Antibody mutations against a GCN5-like N-acetyltransferase

How does an antibody hold a surface crowded with carboxylates? This site, on a GCN5-like N-acetyltransferase from Lactobacillales, is rich in aspartate and glutamate, with scattered basic, aromatic and aliphatic side chains. Charged groups are well solvated, so a binder that covers them must make up for the water it displaces.

Target sequence: MRVHTGSETWQHAAALYIRLNVFVLERGIAIEDEFDDNDEPDRVYTVVYSDDGQPAATGRFQTIDDQTMRPGRIATLKAFRGQHLGAQVIVELETYGKAHGYTKSLIHSELTAQGFYERQGYHVVSDIYEEDGVPCVNVAKDL

Starting antibody Fv, with heavy and light variable domains: VH: QVQLVQSGAEVKKPGSSVKVSCKASGGSFSSFAIHWVRQAPGQGLEWIGRILPIFDITNYNQKFKGRATITADKSTSTAYMELSSLRSEDTAVYYCARVDGKTDYLLSYWGQGTLVTVSS VL: QIQLTQSPSSLSASVGDRVTITCSASSSVAEMYWYQQKPGKAPKAWIYYTSNLESGVPSRFSGSGSGTDYTLTISSLQPEDFATYYCQQKQRSRFTFGGGTKVEIK

Computed backbone of the complex, before any changes:
């Protein structure tokens, strides 16, 4: 597995390919809702590639303020699930954020993913809320 | 630095269409969404829709379904909002606005507004 | 989809008063955004992510809240704070504004 974090055109294409498959095709989210204002060409993504170069997992780097990163759009292609690739994506985004002066990370987590982020050292910092009918909770970590 | 300059005020008859332009300068045009928001006299803000020019992806408030068309011309760094089948209740100031890219969906840059008056 | 209800729709207060504006969401949300608009002008981004002040916003302004209930507070009202304040939410790429609260100085 090879991991890259950047904003190259091919990196952007790989990240959006994974999200198209996971969020649009598998979960049924509308294209116009999934691809949003934060998918501009300079956006930084992490992508995990398989040994044969196939994009497998991704995450998007976002921020709240000068010190707080907000990773989002974490997705792993179905064929690559169960291999800890989501955790690798989070670690790589955190490494990128630390190198760029960010000291905190906050994630809008689906409630069903809370345990995954807690295993990465995140802790709950909000009440449960809903986004498009999906129960969610915010989790945060000092970097 | 980022500036949004809109076309001038328009007076329209019921049943006609209006097309408002929004020219962006001071940054990359195609990589940031342009939103359209209107405000009827004495009323609040109402979101119409947005376009992300790099992907030519649009999203609309359901209220305007079939009447609003948002487009972009990357060669001139200009977004457009066309509203058809105009009625008197479409009289409003129409704003374009752009996100800042640093925060989720904060509309940090606004055009000066375009007054569209629909009168018989 | 999310509906936002602002309260009050208008208020009058004296210079130096503490003013609180509320925004209630139809279901629990993660955060809230606020805009200030003066008569004849485009709105200005004011507060983002519930409590973060935009650059140039005076420290007398604050935002707070969670779940369905969010507030914008002015600790000591000044004459330049006469404006209408709007809350805003998004669900994915769809935006919703509150109805606005007009603040008038006595």
């Amino acid at each position: 597995m090879r991991v890259h974090t950047g904003s190259e055109t091919w990196q952007h294409a790989a990240a959006l390919y994974i999200r198209l498959n996971v969020f649009v095709l598998e979960r049924g989210i509308a294209i116009e809702d999934e691809f949003d204002d934060n998918d501009e060409p300079d956006r930084v993504y992490t992508v995990v590639y398989s040994d044969d170069g196939q994009p497998a997992a991704t995450g998007r780097f976002q921020t709240i303020d000068d010190q707080t990163m907000r990773p989002g759009r974490i997705a792993t292609l179905k064929a690559f699930r169960g291999q800890h690739l989501g955790a690798q994506v989070i670690v790589e985004l955190e490494t990128y954020g630390k190198a760029h002066g960010y000291t905190k990370s906050l994630i809008h987590s689906e409630l069903t993913a809370q345990g995954f982020y807690e295993r990465q050292g995140y802790h709950v910092v909000s009440d449960i809320y809903e986004e498009d009918g999906v129960p969610c909770v915010n989790v945060a970590k000092d970097l | 630095q980022v500036q949004l300059v809109q076309s001038g005020a328009e007076v329209k008859k019921p049943g006609s269409s209006v097309k408002v332009s929004c020219k962006a300068s001071g940054g990359s045009f195609s990589s940031f969404a342009i939103h359209w928001v209107r405000q009827a006299p004495g009323q609040g803000l109402e979101w119409i829709g947005r376009i992300l020019p790099i992907f030519d992806i649009t999203n609309y408030n359901q209220k305007f379904k079939g009447r609003a068309t948002i487009t972009a011309d990357k060669s001139t760094s200009t977004a457009y909002m066309e509203l058809s089948s105009l009625r008197s209740e479409d009289t409003a100031v129409y704003y374009c606005a752009r996100v800042d890219g640093k925060t989720d969906y904060l509309l940090s840059y606004w055009g000066q507004g375009t007054l569209v008056t629909v009168s018989s | 989809q999310i509906q936002l209800t602002q309260s009050p729709s208008s208020l009058s207060a004296s210079v130096g008063d503490r003013v609180t504006i509320t925004c209630s969401a139809s279901s629990s949300v993660a955060e809230m955004y606020w805009y200030q608009q003066k008569p004849g002008k485009a709105p200005k981004a004011w507060i983002y992510y519930t409590s973060n002040l935009e650059s140039g916003v005076p420290s007398r302004f604050s935002g707070s809240g969670s779940g369905t209930d969010y507030t914008l507070t002015i600790s000591s009202l000044q004459p330049e704070d006469f404006a209408t304040y709007y809350c805003q939410q998004k669900q994915r790429s769809r935006f919703t504004f509150g109805g606005g609260t007009k603040v008038e100085i006595k």

All structures and outcomes here are computed predictions, untested by experiment. Numbering runs sequentially along each chain, not by an antibody scheme, and heavy or light always marks an antibody residue. Each mutant is built on and compared with the parent, meaning the best design so far.

1. Q: Quick sanity check on heavy threonine 103 to proline: gain, loss, or wash? A: A large predicted gain, and this mutant becomes the parent. In CDR-H3, the threonine only grazes target Thr63 and Ile64, and the proline grazes just Ile64. The larger changes lie elsewhere: heavy Leu52 now packs against target Phe35 and Asp36, and heavy Tyr105 gains a hydrogen bond to target Asn38 while losing its packing on Asp37. Proline restricts the backbone, so it may hold the loop in a shape that seats other residues better.

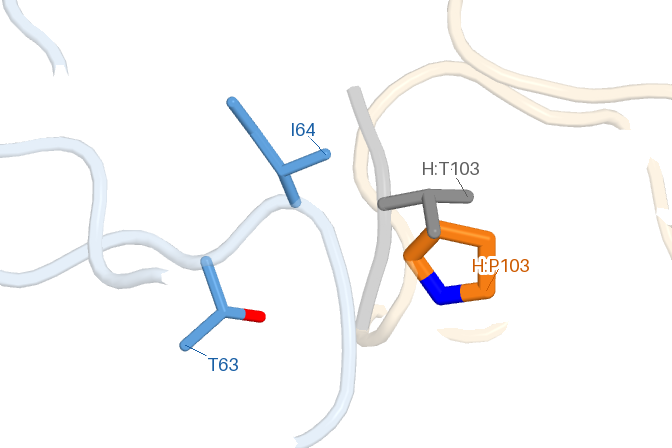
Heavy threonine 103 to proline beside target Thr63 and Ile64, with the old side chain gray, the new one orange and target residues blue. Throughout, dashed lines are the polar contacts of just the one model drawn; the text follows the consensus of the predictions, so the two can differ.

2. Q: True or false: relative to the parent, heavy aspartate 104 to serine with light tyrosine 48 to isoleucine would favor binding. A: False; the pair is predicted to disfavor it strongly. In CDR-H3, heavy Asp104 hydrogen-bonds to target Gln62, whereas the shorter serine finds no lasting partner. Light Tyr48, a framework residue, brushes target Ile64 and Asp65; isoleucine brushes only Ile64. Heavy Ile54 and Phe55 also lose packing, although heavy Pro103 and light Glu31 gain contacts. Either mutation could be responsible.

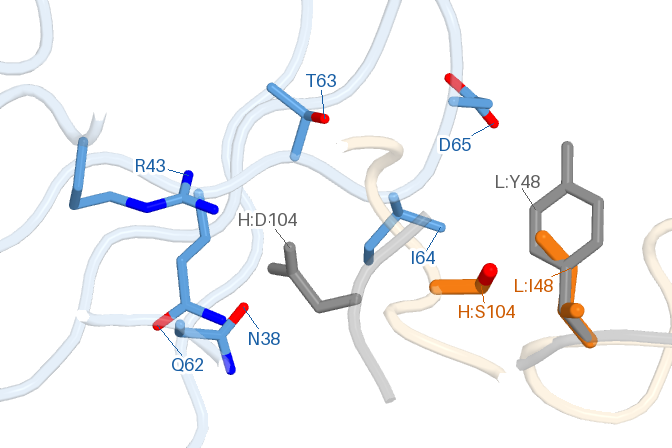
Heavy aspartate 104 to serine and light tyrosine 48 to isoleucine, with target Gln62, Ile64 and Asp65.

3. Q: Is light serine 28 to threonine harmful or helpful? A: Harmful, the prediction suggests. This CDR-L1 serine rests against target Tyr129, hydrogen-bonds to the backbone of target Ile128 and pairs backbone to backbone with target Glu130. Threonine keeps the packing and bonds to the Glu130 backbone, but loses the Ile128 bond and the backbone pairing. Its extra methyl group may disturb the close approach of the chains.

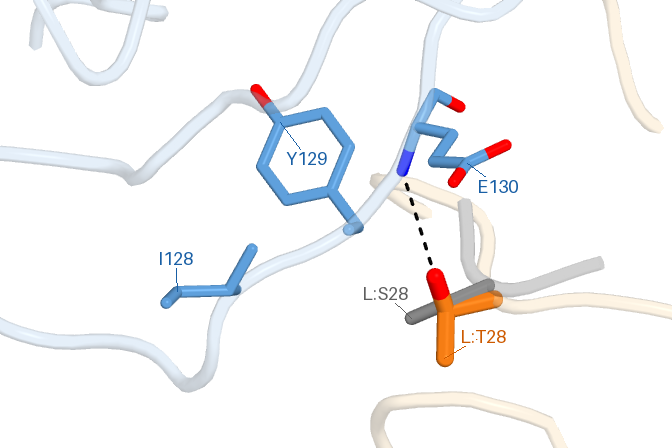
Light serine 28 to threonine, with target Ile128, Tyr129 and Glu130.

4. Q: In which direction does light tyrosine 49 to methionine shift affinity? A: Downward; predicted affinity drops. The CDR-L2 tyrosine lies against target Ile64 and His108 and hydrogen-bonds to that histidine. Methionine keeps only the Ile64 contact. Light Glu31 picks up a bond to target His108, but this apparently cannot replace a flat ring tipped with a hydroxyl.

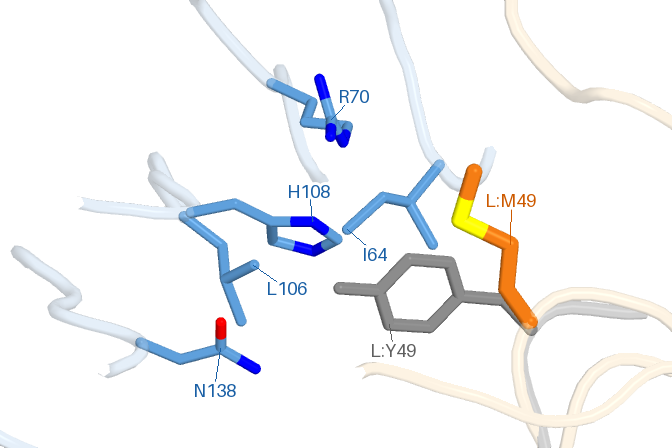
Light tyrosine 49 to methionine, with target Ile64, Leu106 and His108.

5. Q: How does heavy aspartate 104 to glutamate with light glutamate 31 to aspartate compare with the parent? A: It is expected to underperform. Heavy Glu104 keeps the bond to target Gln62, packs against it, and adds a hydrogen bond to target Asn38 and a salt bridge to Arg70. Light position 31, in CDR-L1, skims target His108 either way, while heavy Phe55 loses its packing on target His12. The richer contacts do not explain the decline, and neither mutation is tested alone.

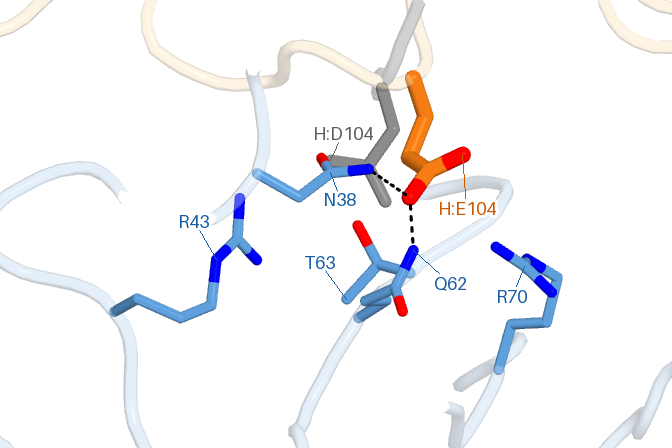
Heavy aspartate 104 to glutamate, with target Asn38, Gln62 and Arg70.

6. Q: Heavy arginine 50 to lysine: gain, loss, or wash? A: A large computed loss. This CDR-H2 arginine hydrogen-bonds to the backbone of target Glu32 and Phe35. Lysine instead forms a salt bridge with target Asp37. Despite new contacts elsewhere, heavy Leu52 and Phe55 lose some packing, and light Tyr49 loses its bond to target His108. Since the charge is unchanged, the likely requirement is arginine's broad guanidinium group, which can span separate backbone carbonyls.

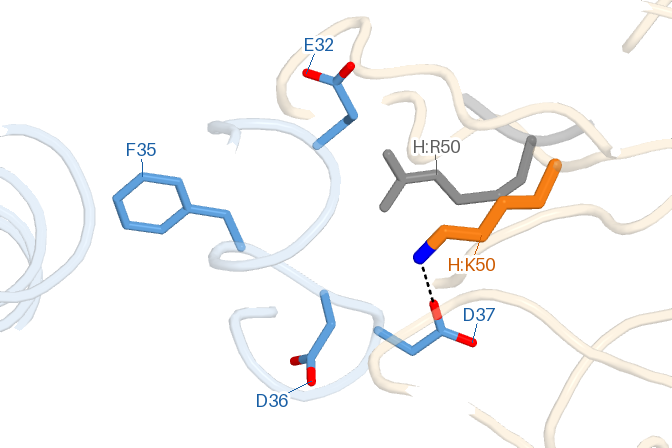
Heavy arginine 50 to lysine, with target Glu32, Phe35 and Asp37.

7. Q: True or false: heavy serine 31 to glutamate would favor binding. A: False; predicted binding is about the same, and the parent stays. Both residues pack against target Pro41 from CDR-H1. The added carboxylate may remain in water, which would explain why it is tolerated near an acidic surface.

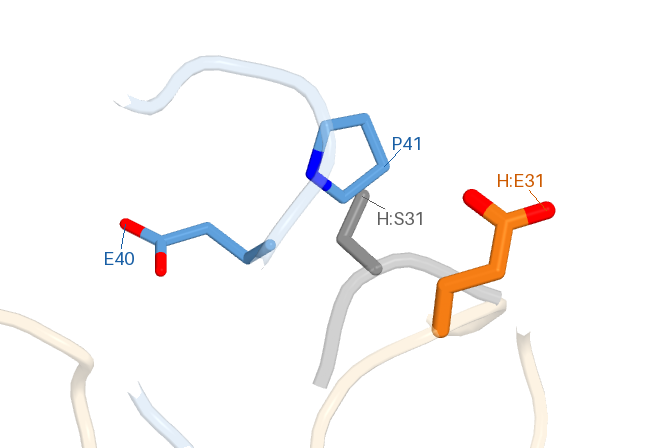
Heavy serine 31 to glutamate, with target Glu40 and Pro41.

8. Q: Is light serine 27 to aspartate harmful or helpful? A: Apparently harmful, as modelled. The CDR-L1 serine makes only glancing contact with target Glu130, and aspartate makes no persistent contact. Next door, light Ser28 loses its backbone pairing with that glutamate. Repulsion between the carboxylates plausibly nudges the loop away.

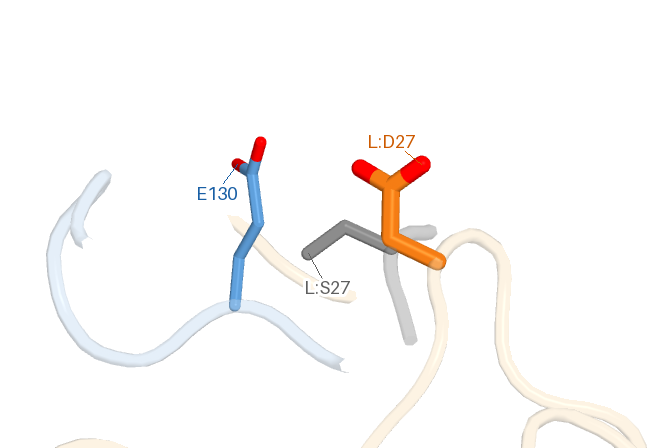
Light serine 27 to aspartate, with target Glu130.

9. Q: Which way does affinity move with heavy phenylalanine 32 to tyrosine plus heavy aspartate 100 to asparagine? A: Upward; predicted affinity rises, and both mutations join the parent. In CDR-H1, heavy Phe32 packs against target Glu40, which tyrosine only brushes. Heavy position 100, in CDR-H3, has no stable target contact before or after. Heavy Tyr105 regains its packing on target Asp37. Removing a negative charge near an acidic site could help, but the direct contacts explain little and the credit cannot be divided.

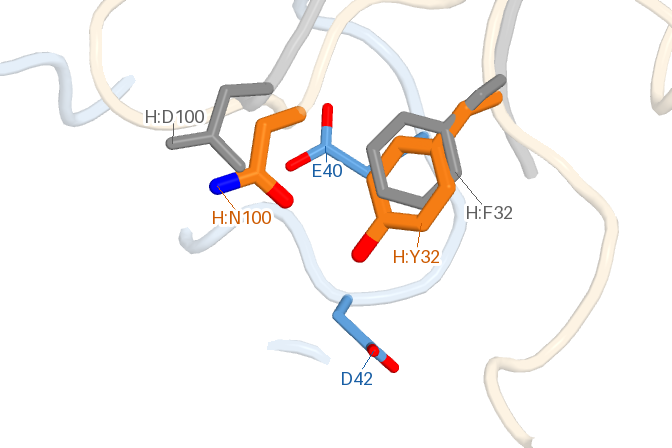
Heavy phenylalanine 32 to tyrosine and heavy aspartate 100 to asparagine, with target Glu40 and Asp42.

10. Q: How does heavy asparagine 59 to arginine fare against the parent? A: It roughly matches the parent in the prediction and is not kept. The CDR-H2 asparagine packs against target Glu32 and hydrogen-bonds to its backbone and to target Asp33. Arginine trades these for a salt bridge to Asp33, while light Ser93 and Arg94 gain polar contacts. The gains and losses seem to cancel.

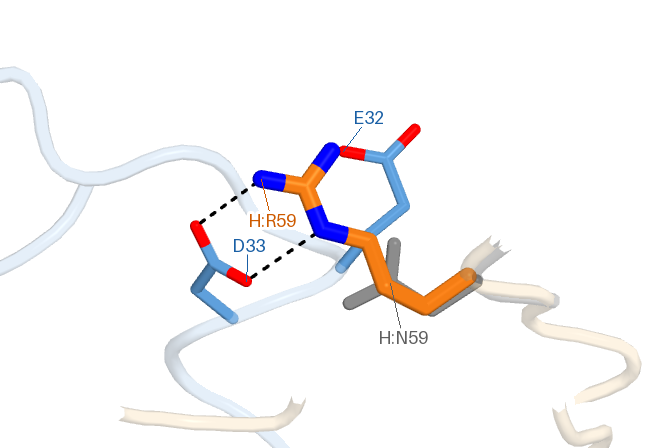
Heavy asparagine 59 to arginine, with target Glu32 and Asp33.

11. Q: A quick check on light serine 93 to histidine: gain, loss, or wash? A: A large predicted loss. The CDR-L3 serine bonds to the backbone of target Glu32 and sits against target Asp36. Histidine keeps that packing but moves the bond to the backbone of target Asp33, which it also presses against. New contacts appear elsewhere, yet heavy Ala33 and His35 lose hold of target Asp37, and heavy Leu52 leaves target Phe35. The bulky ring may wedge this acidic stretch away from the heavy chain.

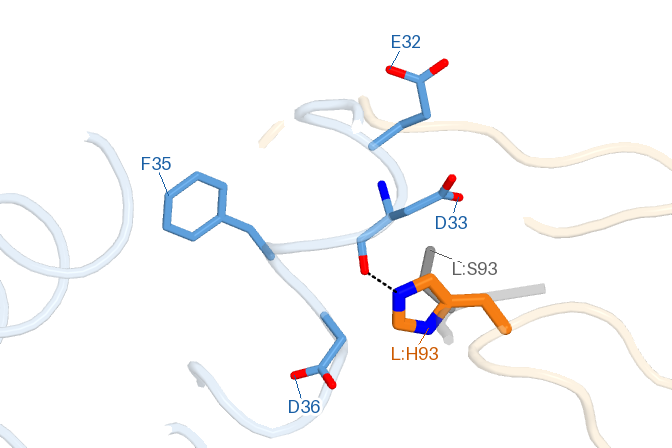
Light serine 93 to histidine, with target Glu32, Asp33, Phe35 and Asp36.

12. Q: True or false: light serine 28 to threonine with light phenylalanine 95 to leucine would favor binding. A: False; modelled binding is much weaker. Threonine again keeps the packing on target Tyr129 and loses the backbone pairing with Glu130. In CDR-L3, leucine gives up the phenylalanine's faint contact with target Asp37, and heavy Leu52 and Phe55 lose packing too. The threonine is unfavorable alone in mutant 3, so leucine may add to the damage, though the parents differ.

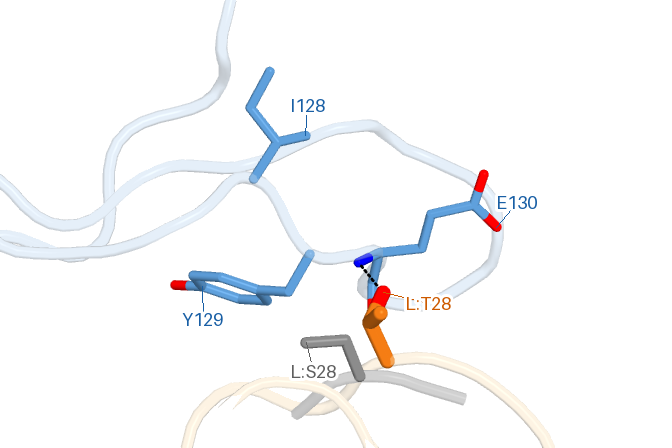
Light serine 28 to threonine, shown beside target Ile128, Tyr129 and Glu130.

13. Q: Is heavy glycine 101 to proline harmful or helpful? A: Neither, by the prediction, so glycine stays. Its CDR-H3 backbone hydrogen-bonds to target Arg43, whereas proline merely grazes target Glu40 and Arg43. Heavy Asp104 also loses its bond to target Gln62, and heavy Tyr105 its contacts with target Asp36. These losses leave the even result unexplained, though a stiffer loop might compensate.

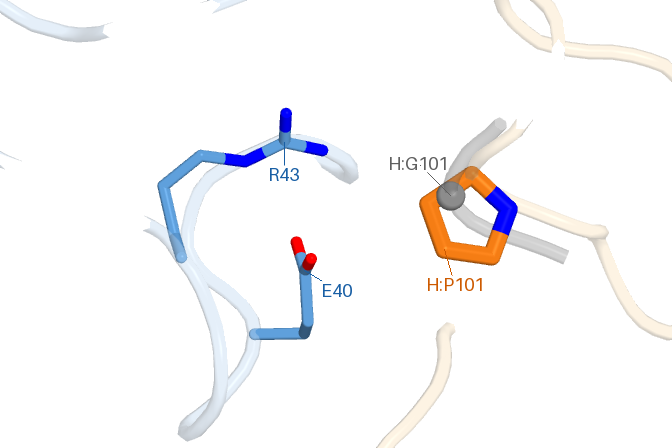
Heavy glycine 101 to proline, with target Glu40 and Arg43.

14. Q: In which direction does heavy isoleucine 54 to leucine shift affinity? A: Neither; computed affinity is about unchanged, and the parent stands. Both isomers lie against target Pro41 from CDR-H2, suggesting that this nonpolar contact is indifferent to where the side chain branches.

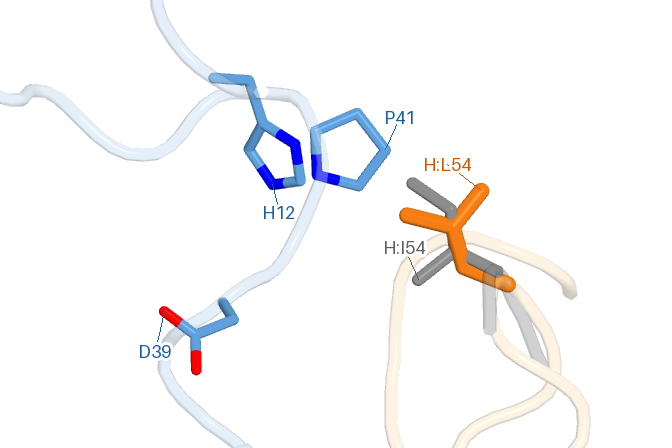
Heavy isoleucine 54 to leucine, with target His12, Asp39 and Pro41.

15. Q: How does heavy arginine 50 to asparagine with light alanine 30 to isoleucine compare with the parent? A: It is predicted to underperform by a wide margin. In the parent, heavy Arg50 bonds to the backbone of target Glu32 and Phe35, and light Ala30 in CDR-L1 rests on target Tyr129. The mutant cannot be placed reliably on the target, so its contacts are unknown. Mutant 6 makes the missing arginine a reasonable suspect, but crowding by isoleucine may also contribute.

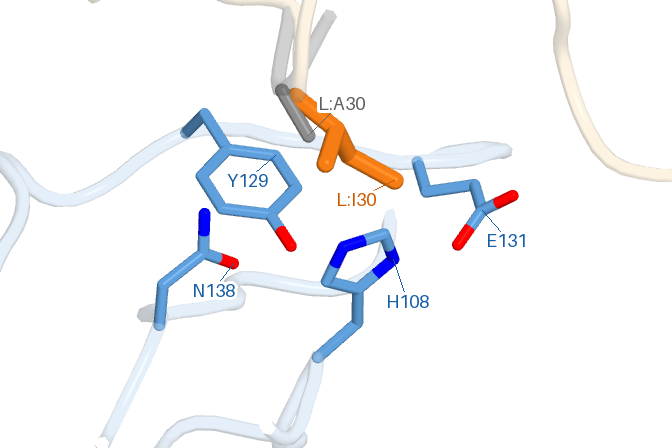
Light alanine 30 to isoleucine, with target His108, Tyr129, Glu131 and Asn138.

The best design is mutant 9, carrying heavy threonine 103 to proline, heavy phenylalanine 32 to tyrosine and heavy aspartate 100 to asparagine. It is predicted to bind far better than the starting antibody, and its interface is modelled with confidence.

Final sequence: VH: QVQLVQSGAEVKKPGSSVKVSCKASGGSFSSYAIHWVRQAPGQGLEWIGRILPIFDITNYNQKFKGRATITADKSTSTAYMELSSLRSEDTAVYYCARVNGKPDYLLSYWGQGTLVTVSS VL: QIQLTQSPSSLSASVGDRVTITCSASSSVAEMYWYQQKPGKAPKAWIYYTSNLESGVPSRFSGSGSGTDYTLTISSLQPEDFATYYCQQKQRSRFTFGGGTKVEIK

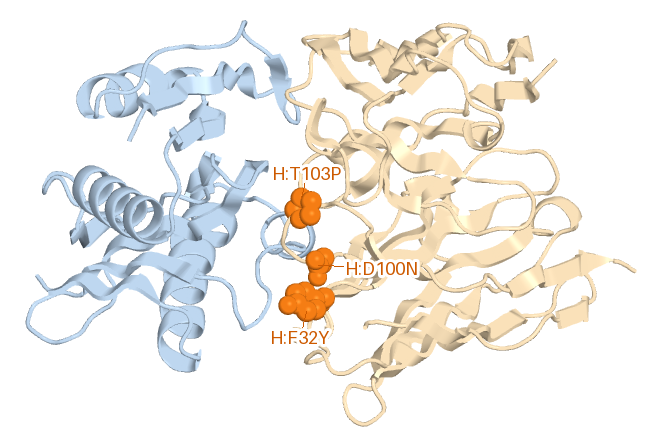
The final complex, with the target pale blue, the antibody pale orange and side chains that differ from the start as orange spheres.

What does this target want? The predictions favor well-placed hydrogen bonds along its acidic stretch from Glu32 to Asn38. Heavy Arg50 and a small light Ser93 reach the backbone, while heavy His35, Asn59 and Tyr105 and light Arg94 meet the side chains. Around them, heavy Leu52, Phe55 and Ile57 supply nonpolar packing, with either isoleucine or leucine at heavy 54. Light Tyr49 offers a ring and hydroxyl to target His108, and an unbranched light Ser28 pairs with the backbone of target Glu130.

In the heavy loops, the predictions favor Pro103, and Tyr32 with Asn100 as a pair, although these make little direct contact. They also support keeping heavy Asp104, whose replacements are tested only alongside other mutations. They disfavor shortening heavy Arg50, adding bulk at light 28 or 93, removing the ring at light 49, and placing an acid at light 27. A new salt bridge alone is no promise of better predicted binding, particularly when it costs a hydrogen bond to the target's backbone.